A phenylalanine on a helix of the target, an archaeal DUF424 domain-containing protein, stands out in a binding site built mostly from strands. The binder is a nanobody, numbered sequentially along its chain rather than by an antibody scheme. All structures and binding effects described here are inferred by computation, not observed.

Target sequence: MICARIISSDAGSILAACDKELLGKTFSEGDISLTVDENFYGNEEVDAETFKEMLKSSGIANLVGENCVSIAIELGLVTEKTVLKIEGIPHAQILNL

Starting nanobody: EVQLVESGGGLVQPGGSLRLSCAASGFAIIFFKMAWFRQAPGKEREFVAESGFEGKEKYGASVVGRFTMSRDDSKNTVYLQMNSLRAEDTAVYYCAAKQFPISGGRLDYWGQGTLVTVSS

Here is the predicted structure of the unmutated complex.
Amino acid sequence: MICARIISSDAGSILAACDKELLGKTFSEGDISLTVDENFYGNEEVDAETFKEMLKSSGIANLVGENCVSIAIELGLVTEKTVLKIEGIPHAQILNL
Amino acid sequence: EVQLVESGGGLVQPGGSLRLSCAASGFAIIFFKMAWFRQAPGKEREFVAESGFEGKEKYGASVVGRFTMSRDDSKNTVYLQMNSLRAEDTAVYYCAAKQFPISGGRLDYWGQGTLVTVSS
């Protein structure tokens, strides 16, 4: 399950999405932390097909979690080399203007 | 190379106004919480303003109502409009980009600062 929402910016709409099980959690390695902020990612669930459509229609995305990031990799929107991981949790940013 | 370059500092009389700019290069500010901090001589660095997402700005208590922060994600630039300036606002003003959702002090980017002097 994926939580996703659209955030407006003067540079375009941002797709903020995370794997549902990660929502509200914090992960840490040393002095770095990853917080899956419910206010940013929201709690509205979408299926994988809807998420793919949202990715294709959005030029900008902020993704957290294996399900979200693996779909973006399958679509060719990010490569594994640009994915950051904290406690094995991947985070990816997409900027396709 | 990641850079944040502040500009617009200078000498201004009490009650006056200045507008600071911070131009970013080497990264896209749309992914960051952008912030202004200041440091007066002999004092610790003080939070001034933060512009997150969806127009959610935060201000330090000493500047709320007088300063307005804005961001232009398409121009990769943030601004600080400073009105009703006081002698206490004299400081070096720093622009910062705070990583999000991954955070940690070493992940933040900082500019070199621009000096604002409020004096008659």
């Amino acid at each position: 399950m994926i939580c996703a929402r659209i955030i407006s910016s003067d540079a375009g709409s941002i797709l903020a999405a995370c794997d549902k099980e990660l929502l509200g959690k914090t992960f840490s390695e040393g002095d770095i932390s990853l917080t899956v902020d419910e206010n940013f990612y929201g709690n509205e669930e979408v299926d994988a097909e809807t998420f793919k459509e949202m990715l294709k229609s959005s030029g900008i995305a902020n993704l957290v979690g294996e399900n979200c990031v693996s779909i973006a990799i399958e679509l060719g929107l990010v490569t594994e080399k640009t994915v950051l991981k904290i406690e094995g949790i991947p985070h990816a940013q997409i900027l396709n203007l | 190379e990641v850079q944040l370059v502040e500009s617009g500092g200078g000498l201004v009389q009490p009650g006056g106004s200045l507008r600071l700019s911070c131009a970013a290069s080497g990264f896209a500010i749309i992914f960051f919480k952008m912030a202004w901090f200041r440091q007066a001589p002999g004092k610790e660095r003080e939070f001034v303003a933060e512009s997150g997402f969806e127009g959610k700005e935060k201000y330090g208590a000493s500047v709320v109502g007088r300063f307005t922060m804005s961001r232009d994600d398409s121009k990769n630039t943030v601004y600080l409009q400073m009105n009703s300036l006081r002698a206490e606002d004299t400081a070096v003003y720093y622009c910062a980009a705070k990583q999000f959702p991954i955070s940690g002090g070493r992940l933040d980017y900082w500019g070199q600062g621009t000096l604002v002097t409020v004096s008659s």

That phenylalanine, target Phe40, initially meets binder Phe53 in CDR2 and Phe100 in CDR3. Each step edits the baseline, the best nanobody so far.

## Step 1: Position 101

Changing proline 101 to tyrosine in CDR3 is expected to reduce affinity greatly. The proline rests against target Tyr41 and His91 and forms a backbone hydrogen bond with target Thr35. The variant has no reliable pose, perhaps because the large ring cannot fit there.

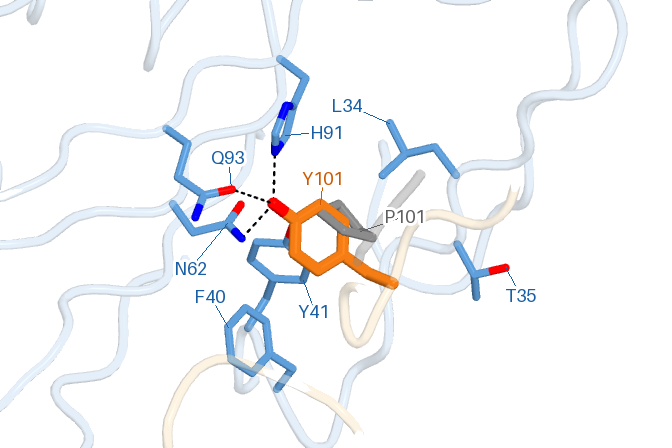
Proline 101 to tyrosine near target Thr35, Tyr41 and His91, with the old side chain gray, the new one orange and target residues blue. The close-ups each come from a single predicted structure, whose polar contacts are dashed; a bond that most other predictions lack is treated as absent in the text.

## Step 2: Positions 31 and 104

With phenylalanine 31 to tyrosine in CDR1 and glycine 104 to leucine in CDR3, the design ranks far worse. Binder Phe31 lies against target Ile60, Gln93 and Leu95, while binder Gly104 grazes target Asp31. No dependable complex emerges. A hydroxyl on a largely greasy patch or lost loop flexibility could be responsible.

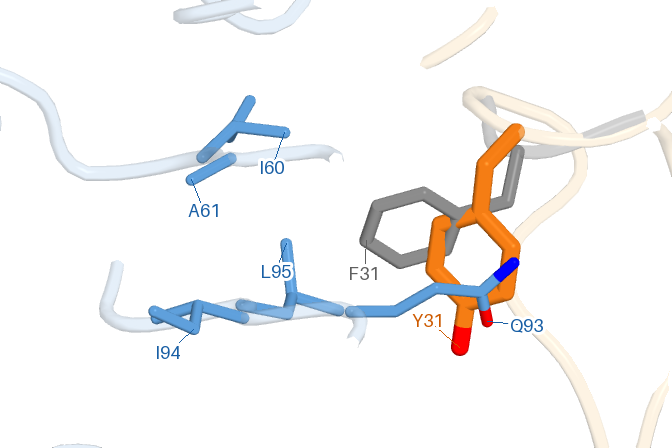
Phenylalanine 31 to tyrosine, overlaid on the earlier pose, near target Ile60, Gln93 and Leu95.

## Step 3: Positions 103 and 106

Serine 103 to asparagine and arginine 106 to tryptophan, both in CDR3, sharply decrease predicted affinity. The serine hydrogen-bonds to target Ser33, and the arginine forms a salt bridge with target Asp31 while touching Ile32. Tryptophan cannot supply that charge, but with the pose uncertain, neither edit can be singled out.

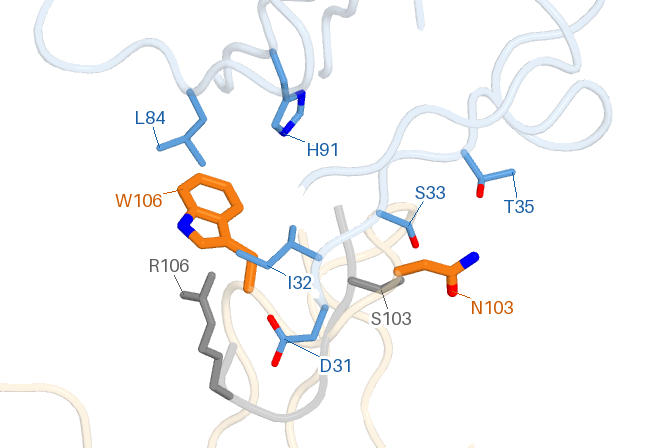
Serine 103 to asparagine and arginine 106 to tryptophan, overlaid on the earlier pose, near target Asp31, Ile32 and Ser33.

## Step 4: Position 30

Isoleucine 30 to valine in CDR1 leaves predicted affinity about the same, and the baseline stays. The shorter chain keeps target Ile14 and Ile60 but loses Ser9. Binder Arg106 also leaves target Asp31 and Ile32, suggesting that its salt bridge is dispensable.

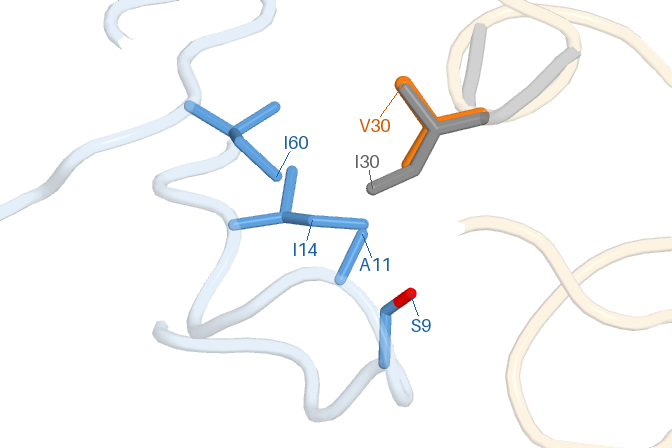
Isoleucine 30 to valine beside target Ser9, Ile14 and Ile60.

## Step 5: Positions 100 and 107

Pairing phenylalanine 100 to leucine with leucine 107 to glycine is expected to hurt badly. These CDR3 edits remove a ring lying against target Asp37 and Phe40 and a side chain covering target Ile32. Either loss of nonpolar surface might explain why no convincing pose results.

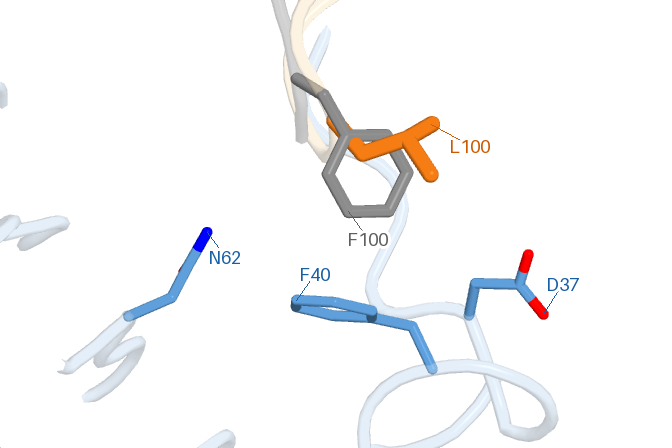
Phenylalanine 100 to leucine near target Asp37 and Phe40.

## Step 6: Positions 100 and 106

The design carrying phenylalanine 100 to methionine and arginine 106 to leucine ranks far worse. A flexible chain replaces the ring beside target Phe40, and the charge facing target Asp31 disappears. The pose is unresolved, though step 4 makes the missing ring the likelier cause.

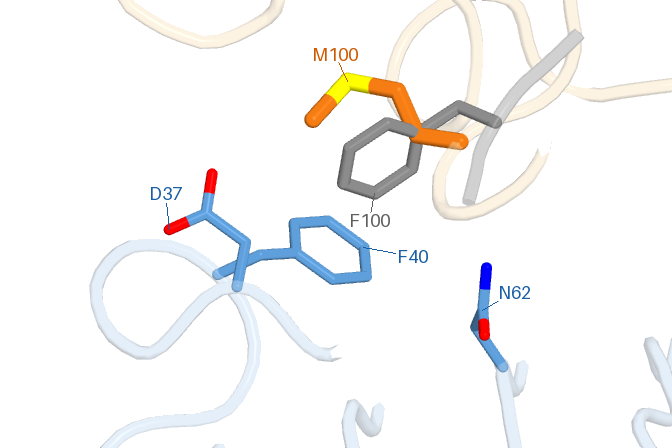
Phenylalanine 100 to methionine near target Asp37 and Phe40.

## Step 7: Positions 102 and 103

Predicted affinity decreases steeply with isoleucine 102 to tryptophan and serine 103 to valine. The isoleucine nestles among target Leu34, Leu84, Ile86 and His91, where tryptophan may be too bulky. Valine also lacks the hydroxyl that bonds to target Ser33. The variant cannot be placed with confidence.

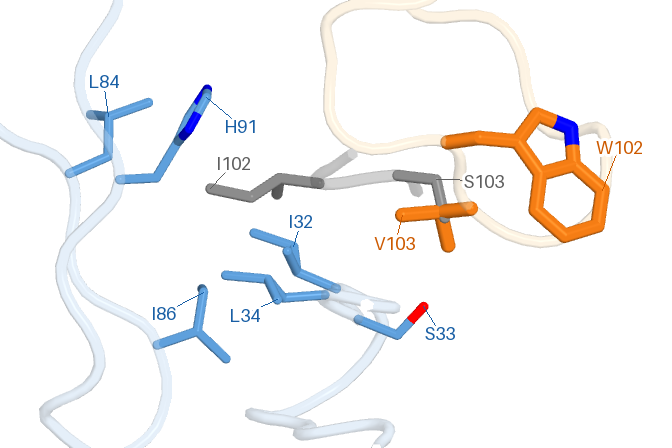
Isoleucine 102 to tryptophan and serine 103 to valine, overlaid on the earlier pose, near target Ser33, Leu34, Leu84 and Ile86.

## Step 8: Position 99

Changing glutamine 99 to histidine in CDR3 is expected to enhance affinity, and this becomes the baseline. Glutamine has no steady partner, whereas histidine brushes target Leu84, His91 and Gln93. Binder Ile102 trades target His91 for Ile32, which binder Leu107 releases. Such light contacts hardly explain the gain; the ring may help settle the loop.

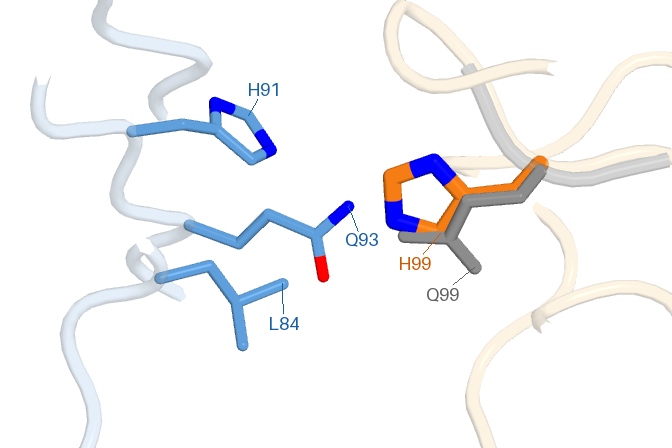
Glutamine 99 to histidine beside target Leu84, His91 and Gln93.

## Step 9: Positions 100 and 102

Phenylalanine 100 to tyrosine with isoleucine 102 to leucine ranks far worse. Tyrosine stays against target Phe40. Leucine keeps target Leu34 and Leu84 but exchanges Ile32 and Ile86 for His91, while binder Leu107 regains target Ile32. This modest rearrangement does not clearly account for so large a drop.

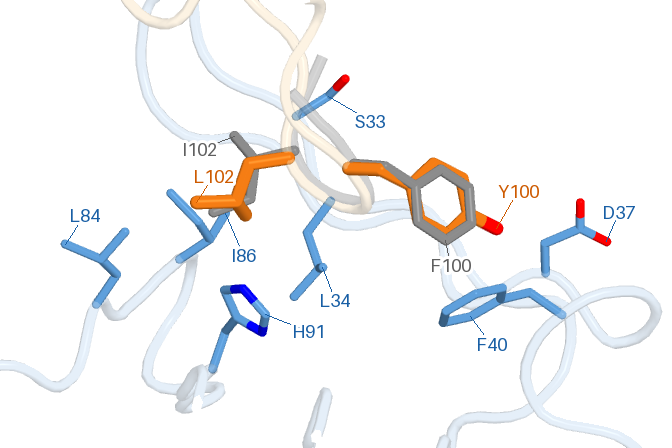
Isoleucine 102 to leucine and phenylalanine 100 to tyrosine near target Leu34, Phe40, Leu84 and Ile86.

## Step 10: Positions 30 and 100

Together, isoleucine 30 to valine and phenylalanine 100 to tyrosine are expected to reduce affinity greatly. Tyrosine keeps target Phe40 and adds hydrogen bonds to Asp37 and, through backbone, Asn62. Binder His99 also bonds to target Gln93. However, valine loses target Ser9, and the salt bridge to target Asp31 opens. Since step 4 tolerated both losses, tyrosine may suit this version of the loop poorly despite its added bonds.

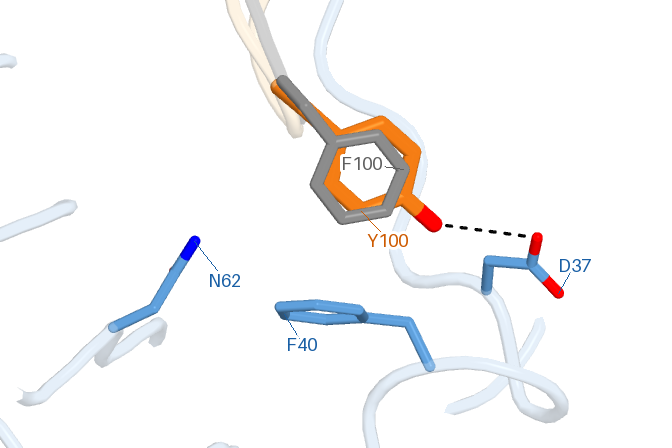
Phenylalanine 100 to tyrosine beside target Asp37, Phe40 and Asn62.

## Step 11: Positions 100 and 103

Combining phenylalanine 100 to tyrosine with serine 103 to isoleucine decreases predicted affinity. The contact with target Phe40 and the backbone bond to target Ser33 survive, but the serine's side-chain bond is gone. Binder Pro101 also loses its backbone bond to target Thr35, which may loosen the loop's pairing with that strand.

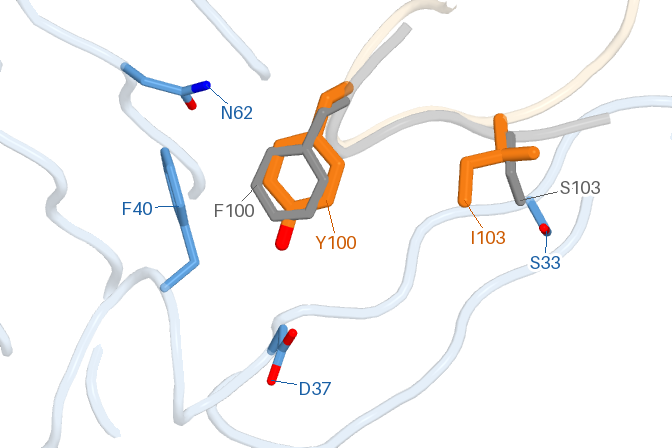
Phenylalanine 100 to tyrosine and serine 103 to isoleucine near target Ser33 and Phe40.

## Step 12: Positions 31 and 101

After phenylalanine 31 to histidine and proline 101 to serine, the design ranks far worse. Serine keeps the backbone bond to target Thr35 and gains hydrogen bonds to Tyr41 and Asn62, but stops touching His91. Histidine retains target Ile60 and Leu95 while losing Gln93, and binder contacts with target Ser9, Asp10 and Ala11 thin out. Reduced nonpolar packing at either edited position may outweigh the new bonds.

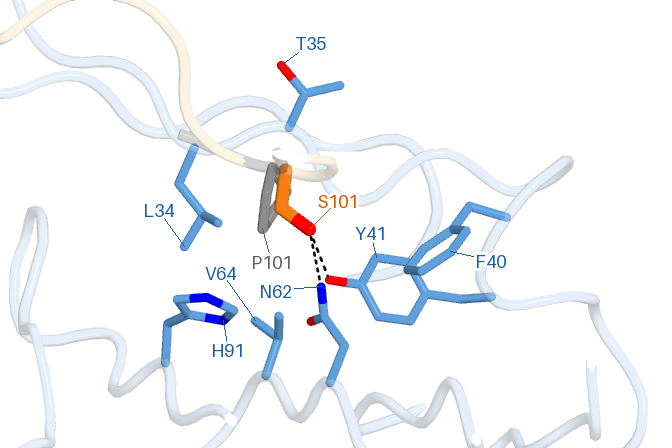
Proline 101 to serine among target Thr35, Tyr41, Asn62 and His91.

## Step 13: Positions 100 and 101

Phenylalanine 100 to leucine plus proline 101 to glutamate is expected to hurt severely. The ring facing target Phe40 goes, and a charge that may be costly to bury replaces the proline against target His91. No trustworthy pose remains to distinguish these explanations.

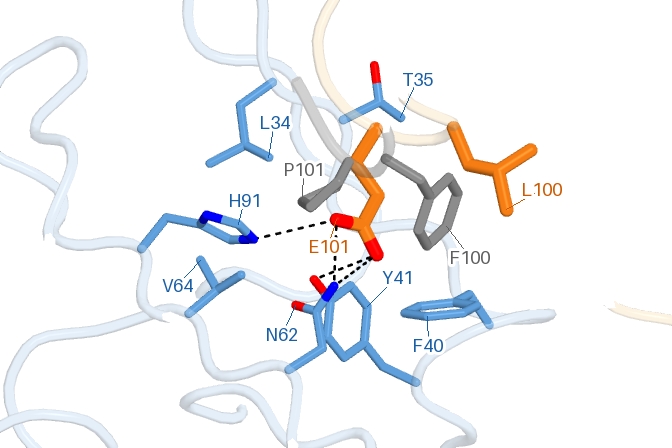
Proline 101 to glutamate and phenylalanine 100 to leucine near target Phe40, Tyr41 and His91.

## Step 14: Positions 100 and 101

With phenylalanine 100 to tyrosine and proline 101 to threonine, predicted affinity increases, and both edits enter the baseline. Tyrosine holds target Phe40. Threonine preserves the backbone bond to target Thr35 and hydrogen-bonds to Tyr41 and Asn62, as serine did. Unlike serine, it also packs against target Leu34 and His91, plausibly thanks to its methyl group.

Elsewhere, binder Phe53 gains target Ile7 and Asn39, and binder Phe31 trades target Leu95 for Asn62. Threonine's mixed polar and nonpolar character offers an explanation, but neither edit is tested alone.

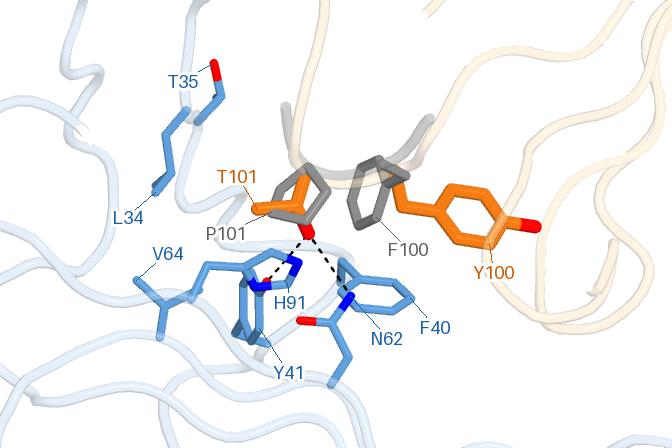
Proline 101 to threonine and phenylalanine 100 to tyrosine among target Leu34, Phe40, Tyr41, Asn62 and His91.

## Step 15: Positions 33 and 102

Lysine 33 to alanine in CDR1 and isoleucine 102 to leucine rank about level with the baseline, so neither is kept. Binder position 33 has no steady target contact either way, and leucine meets target Leu34, Leu84 and His91 just as isoleucine does. Leucine thus appears tolerable here, which cautions against blaming it alone for step 9.

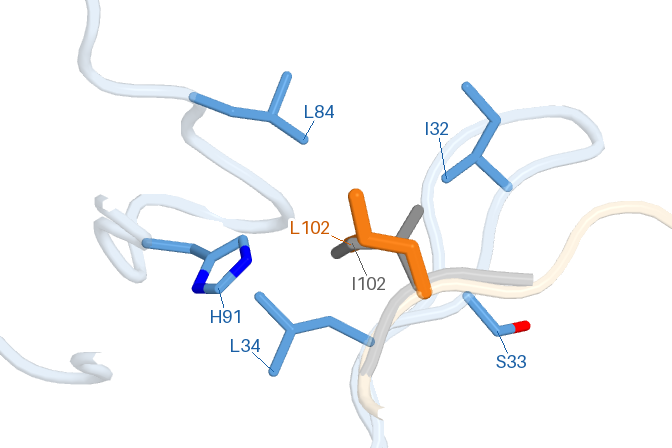
Isoleucine 102 to leucine beside target Leu34, Leu84 and His91.

## Step 16: Positions 100 and 103

A large reduction in affinity is expected from tyrosine 100 to glycine with serine 103 to threonine. Glycine leaves no side chain to meet target Phe40, and threonine adds branching beside the backbone bond to target Ser33. The pose is indeterminate, and either edit could contribute.

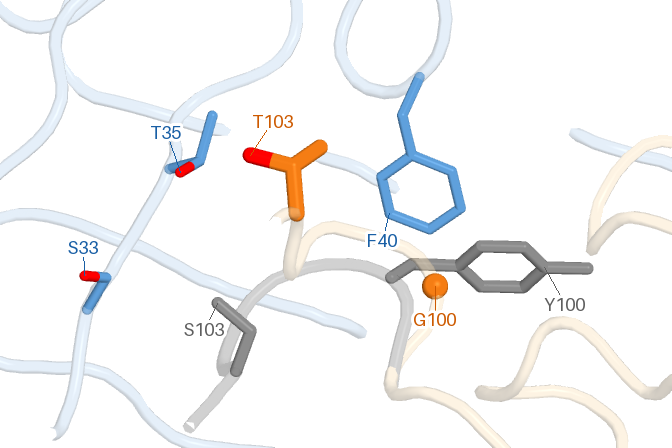
Serine 103 to threonine and tyrosine 100 to glycine, overlaid on the earlier pose, near target Ser33, Thr35 and Phe40.

## Step 17: Position 100

On its own, tyrosine 100 to valine ranks far worse. Valine still touches target Phe40, while binder Phe53 loses target Asn39 and gains Ile14. Mere contact seems insufficient: a small branched chain probably cannot match the broad face of an aromatic ring.

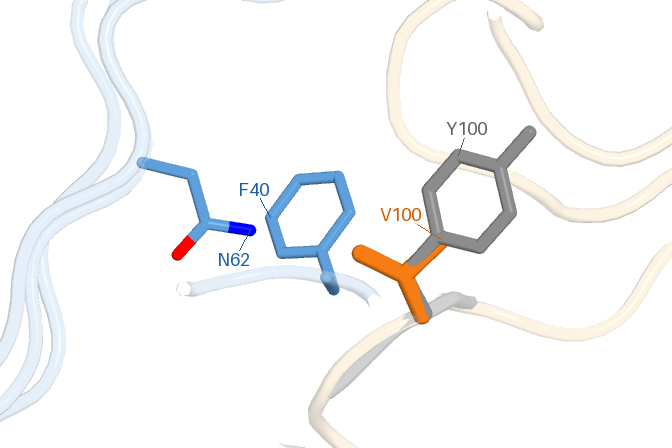
Tyrosine 100 to valine beside target Phe40 and Asn62.

## The resulting design and its site

The best design comes from step 14 and carries glutamine 99 to histidine, phenylalanine 100 to tyrosine and proline 101 to threonine. It ranks far better than the start, with a confidently modelled interface.

Final nanobody: EVQLVESGGGLVQPGGSLRLSCAASGFAIIFFKMAWFRQAPGKEREFVAESGFEGKEKYGASVVGRFTMSRDDSKNTVYLQMNSLRAEDTAVYYCAAKHYTISGGRLDYWGQGTLVTVSS

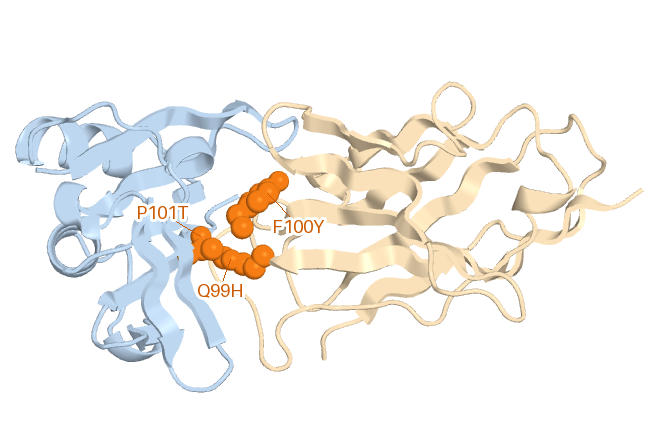
The final complex, with the target pale blue, the binder pale orange and the changed side chains as orange spheres.

The predictions favor a CDR3 whose backbone bonds to target Asp31, Ser33 and Thr35. Within it, they favor histidine at 99, which ends up hydrogen-bonded to target Gln93, and an aromatic ring at 100 against target Phe40. Tyrosine there improves the ranking only alongside threonine at 101, which combines packing with bonds to target Tyr41 and Asn62. Position 102 suits a medium aliphatic chain against target Leu34 and Leu84, and serine remains the safest choice at 103.

In CDR1, isoleucine or valine at 30 and phenylalanine at 31 cover the patch around target Ile60. Binder Phe53, the salt bridge from binder Glu54 to target Arg5, and framework contacts around target Asp10 persist but are untested.

The predictions argue against losing the ring at 100 or placing a large ring at 101. Less certainly, because the edits came in pairs, they disfavor charge at 101, tryptophan at 102 and more polar rings at 31. Added hydrogen bonds alone do not guarantee higher predicted affinity.